# Nanobody substitutions against a Georgenia DUF2384 domain-containing protein

Target, the DUF2384 domain-containing protein from Georgenia: MAVSERWKALIGPFYTSVDLEWWLGLSEQRIRRRVRAGELLAVRDRSGEAHFPVWQFHPDGRVIEGLSDVWRALGERSAVEKARWMRRSRPDLGGRCPVEALAHAHPADVRTIVAMAAADEVTWAQ

Starting nanobody (numbered sequentially along the chain): QVQLVESGGGLVQVGGSLRLSCVVSGSVRYLPYVGWYRQAPGKRREMVADIILLFDINYAGSVKGRFTISRDNAKKTSYLQMNNVKPEDTGVYYCRLETPRDYWGQGTQVTVSS

Backbone model:
């Protein structure tokens, strides 16, 4: 098992790099470039293998708009910390998690969610 | 702008077989993450099976070995093959496209008679 059951429960499930190469018609190198550019979120297991939370994609393969801005706003948080933030239910989102809100969001709502990420990053509790 | 339509439900005898279909239309590339759920009268909706892209297929314990989920990416269709059905398999079967913007079908009734 490359990832723990805890990770699958908290921030999964995941696509693999091979899944994305096939589904998106992209080379491994182009996928790695998108991760380095902050356009895709990858969580790496102990062997260094990349796992891609499925919830960052629309059914047509496009990444949900605003995700890269949220990840940038969360600053130096780890990939797992960012993914957890995206999946946590929030009262100020009516019980939905940030990724659910972004998937339905009007452009103004995207800016609001990005601002929430920035605010939480400033006061990140340990 | 994604729609899911289930079909293939009906009356089936205990020990028999039935094949359900879920056709997906709209802005979908292949069929990346699809699941089947069922709801018996008076019970909560429960997962039956799901399939994630190339290799990740999961089944509820109660149907493992009897049901098989599959998909045809060209037709954007998922199938649930139900074999050796039991009375407890009776219910409304729904397909779901598992994305942050969840999409559900309207359901198809399966009734297992003795």
């Amino acid at each position: 098992m490359a990832v723990s059951e805890r990770w699958k429960a908290l921030i999964g499930p995941f696509y693999t790099s091979v899944d994305l190469e096939w589904w998106l018609g992209l080379s491994e190198q182009r996928i790695r470039r998108r991760v380095r550019a902050g356009e895709l979120l990858a969580v790496r297991d102990r062997s260094g293998e990349a796992h891609f939370p499925v919830w960052q994609f629309h059914p047509d393969g496009r990444v949900i708009e605003g995700l890269s801005d949220v990840w940038r706003a969360l600053g130096e948080r780890s990939a797992v910390e960012k993914a957890r933030w995206m999946r946590r239910s929030r009262p100020d989102l009516g019980g939905r998690c940030p990724v659910e809100a972004l998937a339905h969001a009007h452009p103004a709502d995207v800016r609001t969610i990005v601002a929430m990420a920035a605010a939480d990053e400033v006061t990140w509790a340990q | 702008q994604v729609q899911l339509v289930e079909s293939g439900g009906g009356l089936v005898q205990v020990g028999g077989s039935l094949r359900l279909s879920c056709v997906v239309s709209g802005s979908v590339r292949y069929l990346p993450y699809v699941g089947w759920y069922r709801q018996a009268p008076g019970k909560r909706r429960e997962m039956v099976a799901d399939i994630i892209l190339l290799f990740d297929i999961n089944y509820a314990g109660s149907v493992k070995g009897r049901f098989t989920i599959s998909r045809d990416n060209a037709k954007k269709t998922s199938y649930l093959q139900m074999n050796n059905v039991k009375p407890e398999d009776t219910g409304v079967y729904y397909c779901r496209l598992e994305t942050p913007r969840d999409y559900w079908g309207q359901g198809t009734q399966v009734t297992v008679s003795s």

All structures and binding outcomes here were predicted by computer, not measured.

## V28I/L97Y

V28I/L97Y made predicted binding much weaker than that of the starting design, the initial reference. Binder Val28 in CDR1 and Leu97 in CDR3 had both packed against target Pro59. The larger side chains may have crowded that spot, but the candidate had no reliable pose to confirm it.

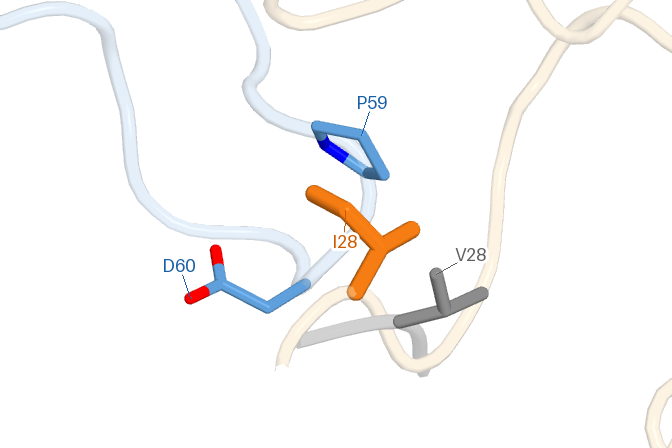
V28I overlaid on the earlier pose near target Pro59 and Asp60, with the old side chain gray, the new one orange and target residues blue. Here and below, any dashes link polar atoms that lie close in one sampled model; some don't hold up in repeat predictions, and the text doesn't count them.

## Y33N/I52R

With Y33N/I52R, the modelled interface deteriorated sharply. Binder Tyr33 in CDR1 had rested on target Pro13 and Val54, and binder Ile52 in CDR2 on target Pro13 and Tyr15. Polar and charged replacements probably suited this hydrophobic patch poorly, although the candidate could not be placed with confidence.

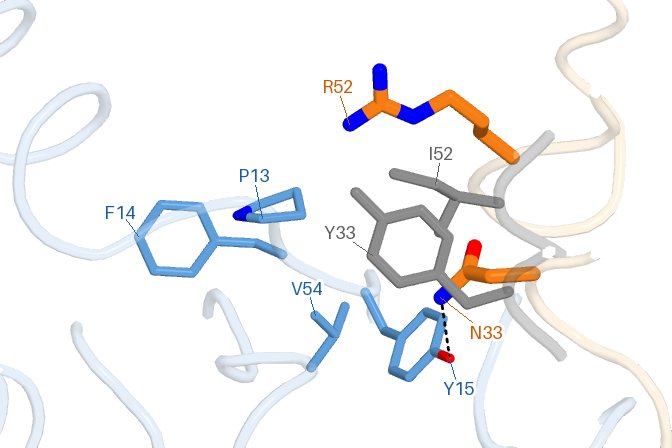
Y33N/I52R beside target Pro13, Phe14, Tyr15 and Val54.

## T99F/R101L

The CDR3 pair T99F/R101L made predicted binding much stronger. Binder Thr99 had touched only target Pro59, whereas phenylalanine reached target Pro13, Val54, Trp55 and Arg87. Binder Leu101 gave up the arginine's hydrogen bond to target His104 but packed against both that residue and Ala103. Burying more nonpolar surface plausibly explained the gain. This candidate became the reference.

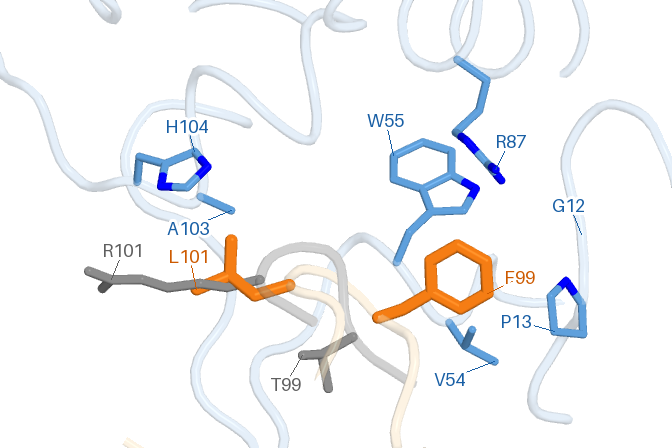
T99F/R101L among target Pro13, Val54, Trp55, Arg87, Ala103 and His104.

## N58L/F99Y

N58L/F99Y was computed to be highly unfavorable. Binder Asn58 in CDR2 had only grazed target Lys8, while tyrosine added a hydroxyl to the well-packed ring of binder Phe99. No dependable pose emerged, so contacts could not explain the loss.

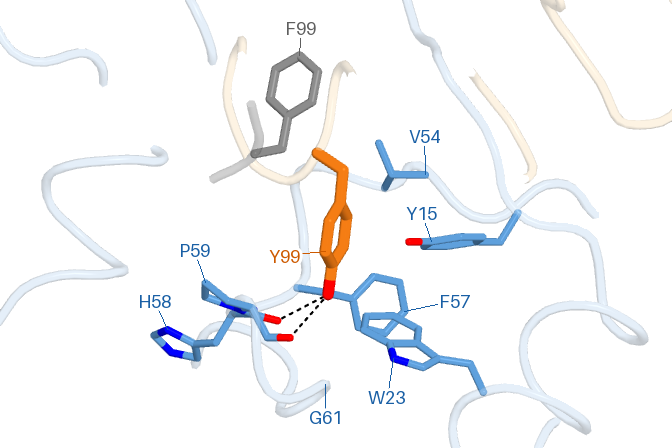
F99Y near target Tyr15, Trp23, Val54, Phe57, His58 and Pro59.

## L53G/P100A

The modelled interface improved greatly with L53G/P100A. Binder Leu53 in CDR2 had packed against target Tyr15, Asp19, Trp22 and Trp23; glycine made only faint contact. In CDR3, binder Pro100 had touched target Phe57, His58, Ile64 and Ala103. Alanine kept the Ile64 contact and formed a backbone hydrogen bond with target Phe57, plausibly through the amide hydrogen that proline lacks.

The surroundings also rearranged. Binder Glu98 gained a salt bridge to target Arg87, binder Phe99 now lay against target Trp23, Phe57, His58 and Pro59, and binder Arg29 lost its hydrogen bonds to target Trp23. Neither substitution could be credited alone, and both were carried into the new reference.

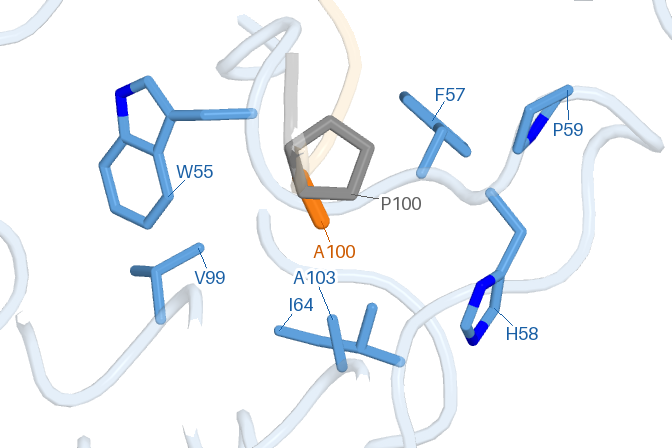
P100A beside target Trp55, Phe57, His58, Pro59 and Ile64.

## L101V/Y103M

Predicted binding was reduced by L101V/Y103M in CDR3. Binder Leu101 had spanned target Glu100, Ala103 and His104, but the shorter valine reached only His104. Binder Met103 did not maintain the tyrosine's packing on target Pro59, and the salt bridge to target Arg87 also disappeared. The reference stayed.

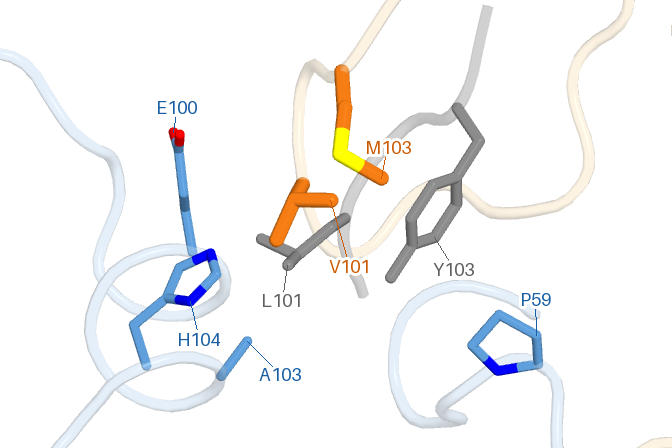
L101V/Y103M with target Pro59, Glu100, Ala103 and His104.

## L54F/F99I

L54F/F99I left predicted binding far weaker, and the reference stood. In CDR2, binder Phe54 preserved the leucine's backbone hydrogen bond to target Asp19 and its packing on Trp22. Binder Ile99, however, left the phenylalanine's site for target Pro13, Val54 and Trp55. The bonds to target Arg87 and Phe57 were lost too, suggesting that a displaced CDR3 contributed.

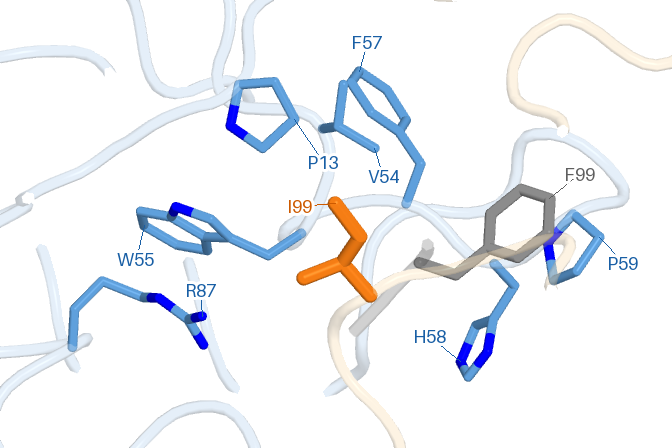
F99I with target Pro13, Val54, Trp55, Phe57, His58, Pro59 and Arg87.

## L31S/F99Y

L31S/F99Y was computed to be unfavorable and was dropped. Binder position 31 in CDR1 only brushed the target as either leucine or serine. Binder Tyr99 retained target Trp23, His58 and Pro59 but not Phe57, and binder Asp56 lost its salt bridge to target Lys8. Either loss might have mattered.

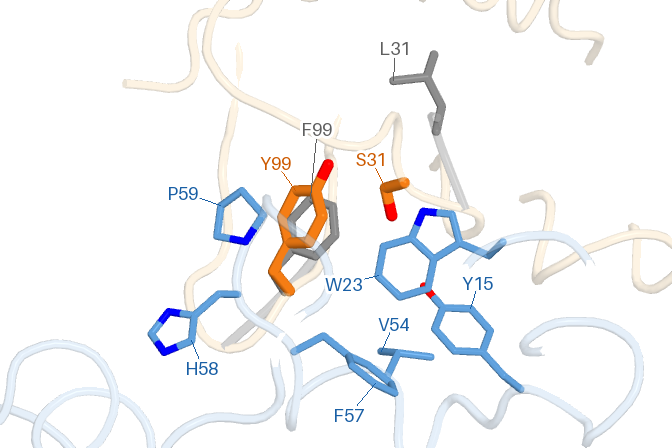
L31S/F99Y near target Tyr15, Trp23, Phe57, His58 and Pro59.

## Y30F/F99Y

Predicted binding was essentially unchanged by Y30F/F99Y, so the reference remained. Binder Phe30 in CDR1 packed on target Trp22 and Trp23 as tyrosine had, implying that the hydroxyl was dispensable. Binder Tyr99 kept all the phenylalanine's partners. Tyrosine could therefore fit here, and its earlier setbacks may have depended on the accompanying sequence.

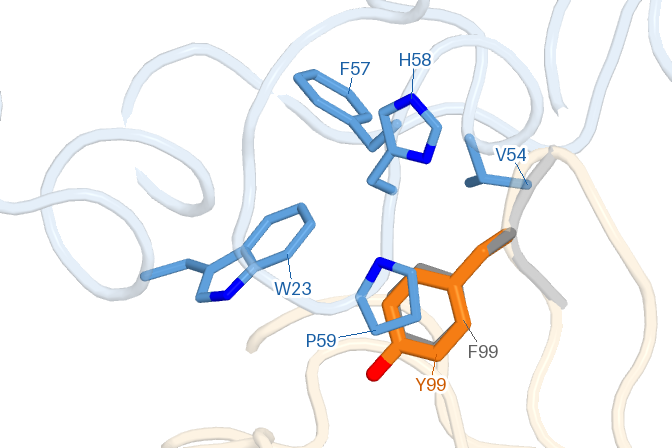
F99Y against target Trp23, Val54, Phe57, His58 and Pro59.

## G53R/L54G

The modelled interface deteriorated badly with G53R/L54G in CDR2, and the pair was discarded. Binder Arg53 formed a salt bridge with target Asp19, which glycine had only skimmed. Binder Gly54, though, lost both the backbone hydrogen bond to that aspartate and the packing on target Trp22, while binder Ile52 left target Tyr15. The new charge pair apparently could not make up for a loosened loop.

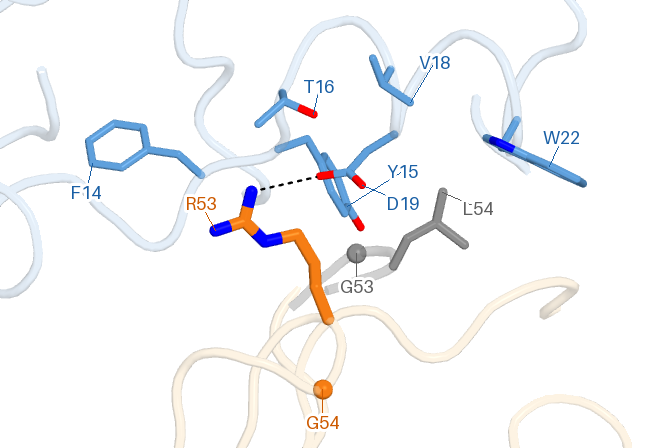
G53R/L54G beside target Tyr15, Val18, Asp19 and Trp22.

## E98L/F99I

E98L/F99I in CDR3 weakened predicted binding and was not kept. Binder Glu98 had packed on target Pro13 and Val54 and paired with Arg87; the uncharged leucine moved to target His58 and Pro59. Binder Ile99 shifted the opposite way, onto target Pro13 and Val54. The rearrangement also put binder Asp102 near target Glu100, a probable repulsion.

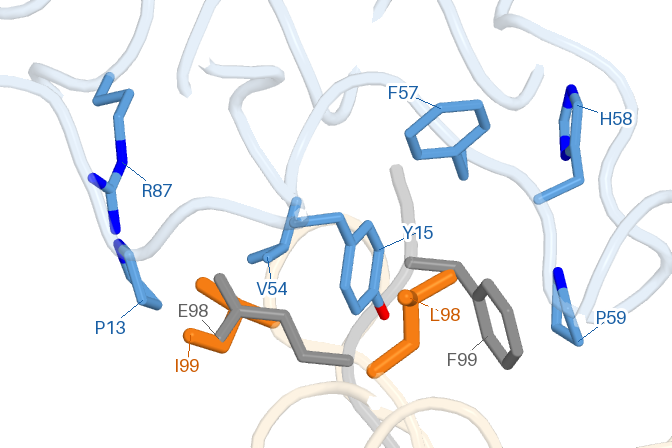
E98L/F99I, with the old binder overlaid on the new pose, near target Pro13, Val54, His58, Pro59 and Arg87.

## S27I/I52V

S27I/I52V made no real difference to predicted binding, leaving the reference in place. Binder Ile27 in CDR1 packed on target Pro59, which serine had scarcely reached. Binder Val52 held the isoleucine's contacts with target Pro13 and Tyr15, so a slightly smaller hydrophobic residue seemed adequate.

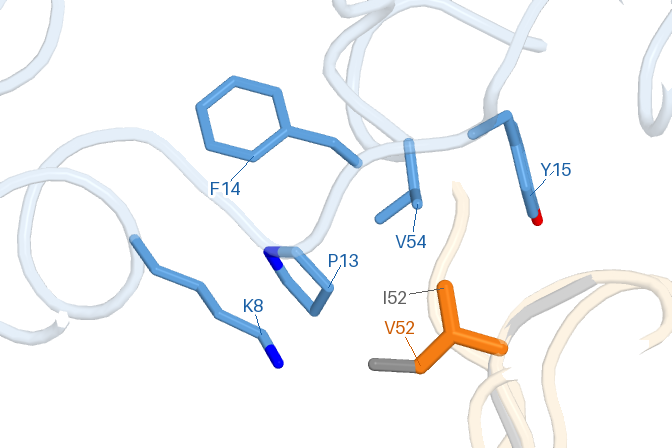
I52V beside target Lys8, Pro13, Phe14, Tyr15 and Val54.

## F99I/A100G

Predicted binding fell with F99I/A100G, and the reference was retained. Binder Ile99 again settled on target Pro13 and Val54. Binder Gly100 lost the alanine's backbone hydrogen bond to target Phe57 and its contact with Ile64, and the salt bridge to target Arg87 broke. Losing the ring and adding flexibility may together have unseated CDR3.

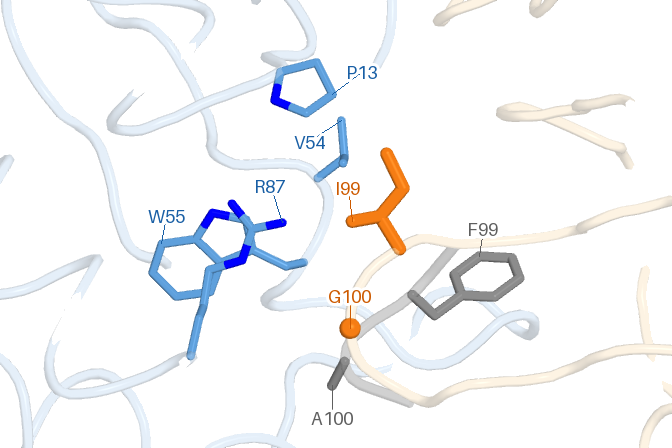
F99I/A100G, with the old binder overlaid on the new pose, near target Pro13, Val54, Trp55 and Arg87.

## L31F/L54N

L31F/L54N was computed to be unfavorable and went no further. Binder Phe31 made no lasting contact, where leucine had grazed target Trp22. Binder Asn54 kept the leucine's interactions and added another hydrogen bond to target Asp19. The contacts did not account for the decline.

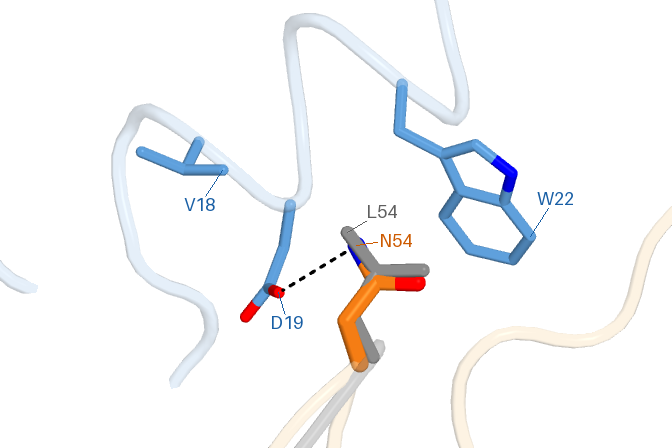
L54N with target Val18, Asp19 and Trp22.

## P32W/L54Y

With P32W/L54Y, predicted binding was greatly reduced, and the reference held. Binder Pro32 in CDR1 had packed on target Tyr15 and Trp23, and tryptophan extended this to Asp19 and Trp22. Yet binder Tyr54 kept only its backbone bond to target Asp19. Both it and binder Tyr30 lost target Trp22, and the salt bridge to target Lys8 vanished. The added bulk probably pushed neighboring residues aside.

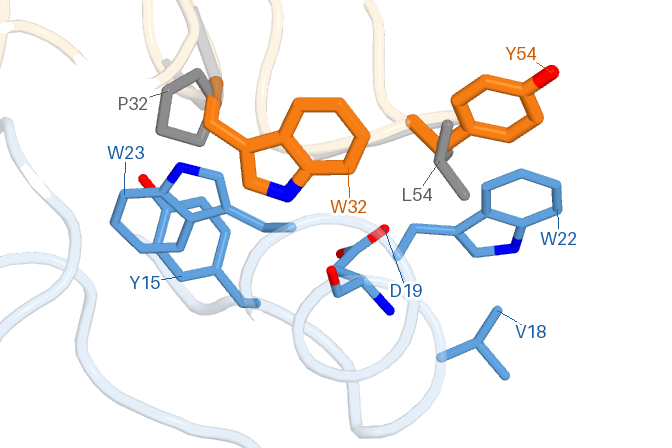
P32W/L54Y among target Tyr15, Val18, Asp19, Trp22 and Trp23.

## S27R/I52V

S27R/I52V left predicted binding about the same and was not adopted. Binder Arg27 replaced the serine's glancing contact at target Pro59 with a salt bridge to Asp60, while binder Val52 again matched the isoleucine's packing. Solvent exposure may have limited the value of the charge pair.

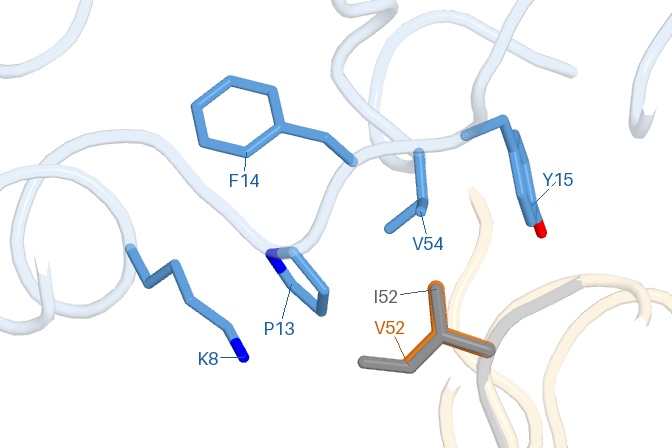
I52V near target Lys8, Pro13, Phe14, Tyr15 and Val54.

## Resulting design

The best design carried L53G/T99F/P100A/R101L and had a confidently modelled interface, with predicted binding far stronger than at the start.

Its sequence: QVQLVESGGGLVQVGGSLRLSCVVSGSVRYLPYVGWYRQAPGKRREMVADIIGLFDINYAGSVKGRFTISRDNAKKTSYLQMNNVKPEDTGVYYCRLEFALDYWGQGTQVTVSS

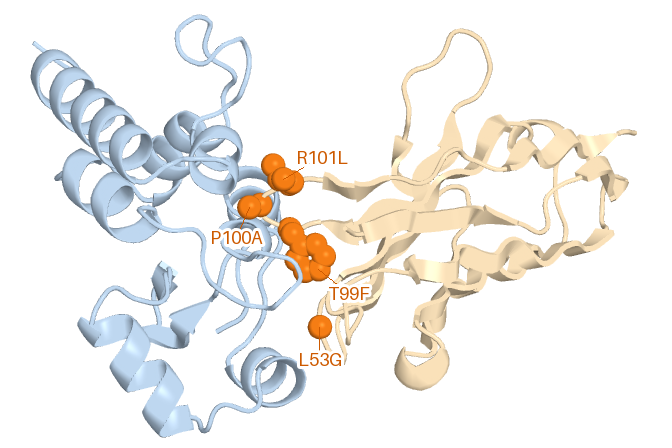
The final complex, with the target pale blue, the binder pale orange and side chains that differ from the start as orange spheres.

## What the predictions favor

In CDR3, the predictions favored an aromatic ring at binder position 99, against target Trp23 and Phe57 through Pro59. Phenylalanine was the safest choice, while tyrosine was tolerated in one pairing. Around it they favored binder Glu98 paired with target Arg87, binder Ala100 bonded to the backbone of target Phe57, binder Leu101 reaching target Ala103 and His104, and binder Tyr103 on target Pro59.

In CDR1 and CDR2, they favored an aromatic residue at binder position 30 and the compact Pro32 beside target Trp23, with isoleucine or valine at binder position 52 on target Pro13 and Tyr15. Binder Gly53 and Leu54 suited the surface at target Asp19 and Trp22, and binder Asp56 complemented target Lys8.

Choices to avoid included isoleucine at binder position 99, glycine at 100, replacement of Leu54, extra bulk at 32 and polar residues at 33 and 52, although each was tested only alongside another substitution. An added salt bridge or hydrogen bond did not guarantee stronger predicted binding.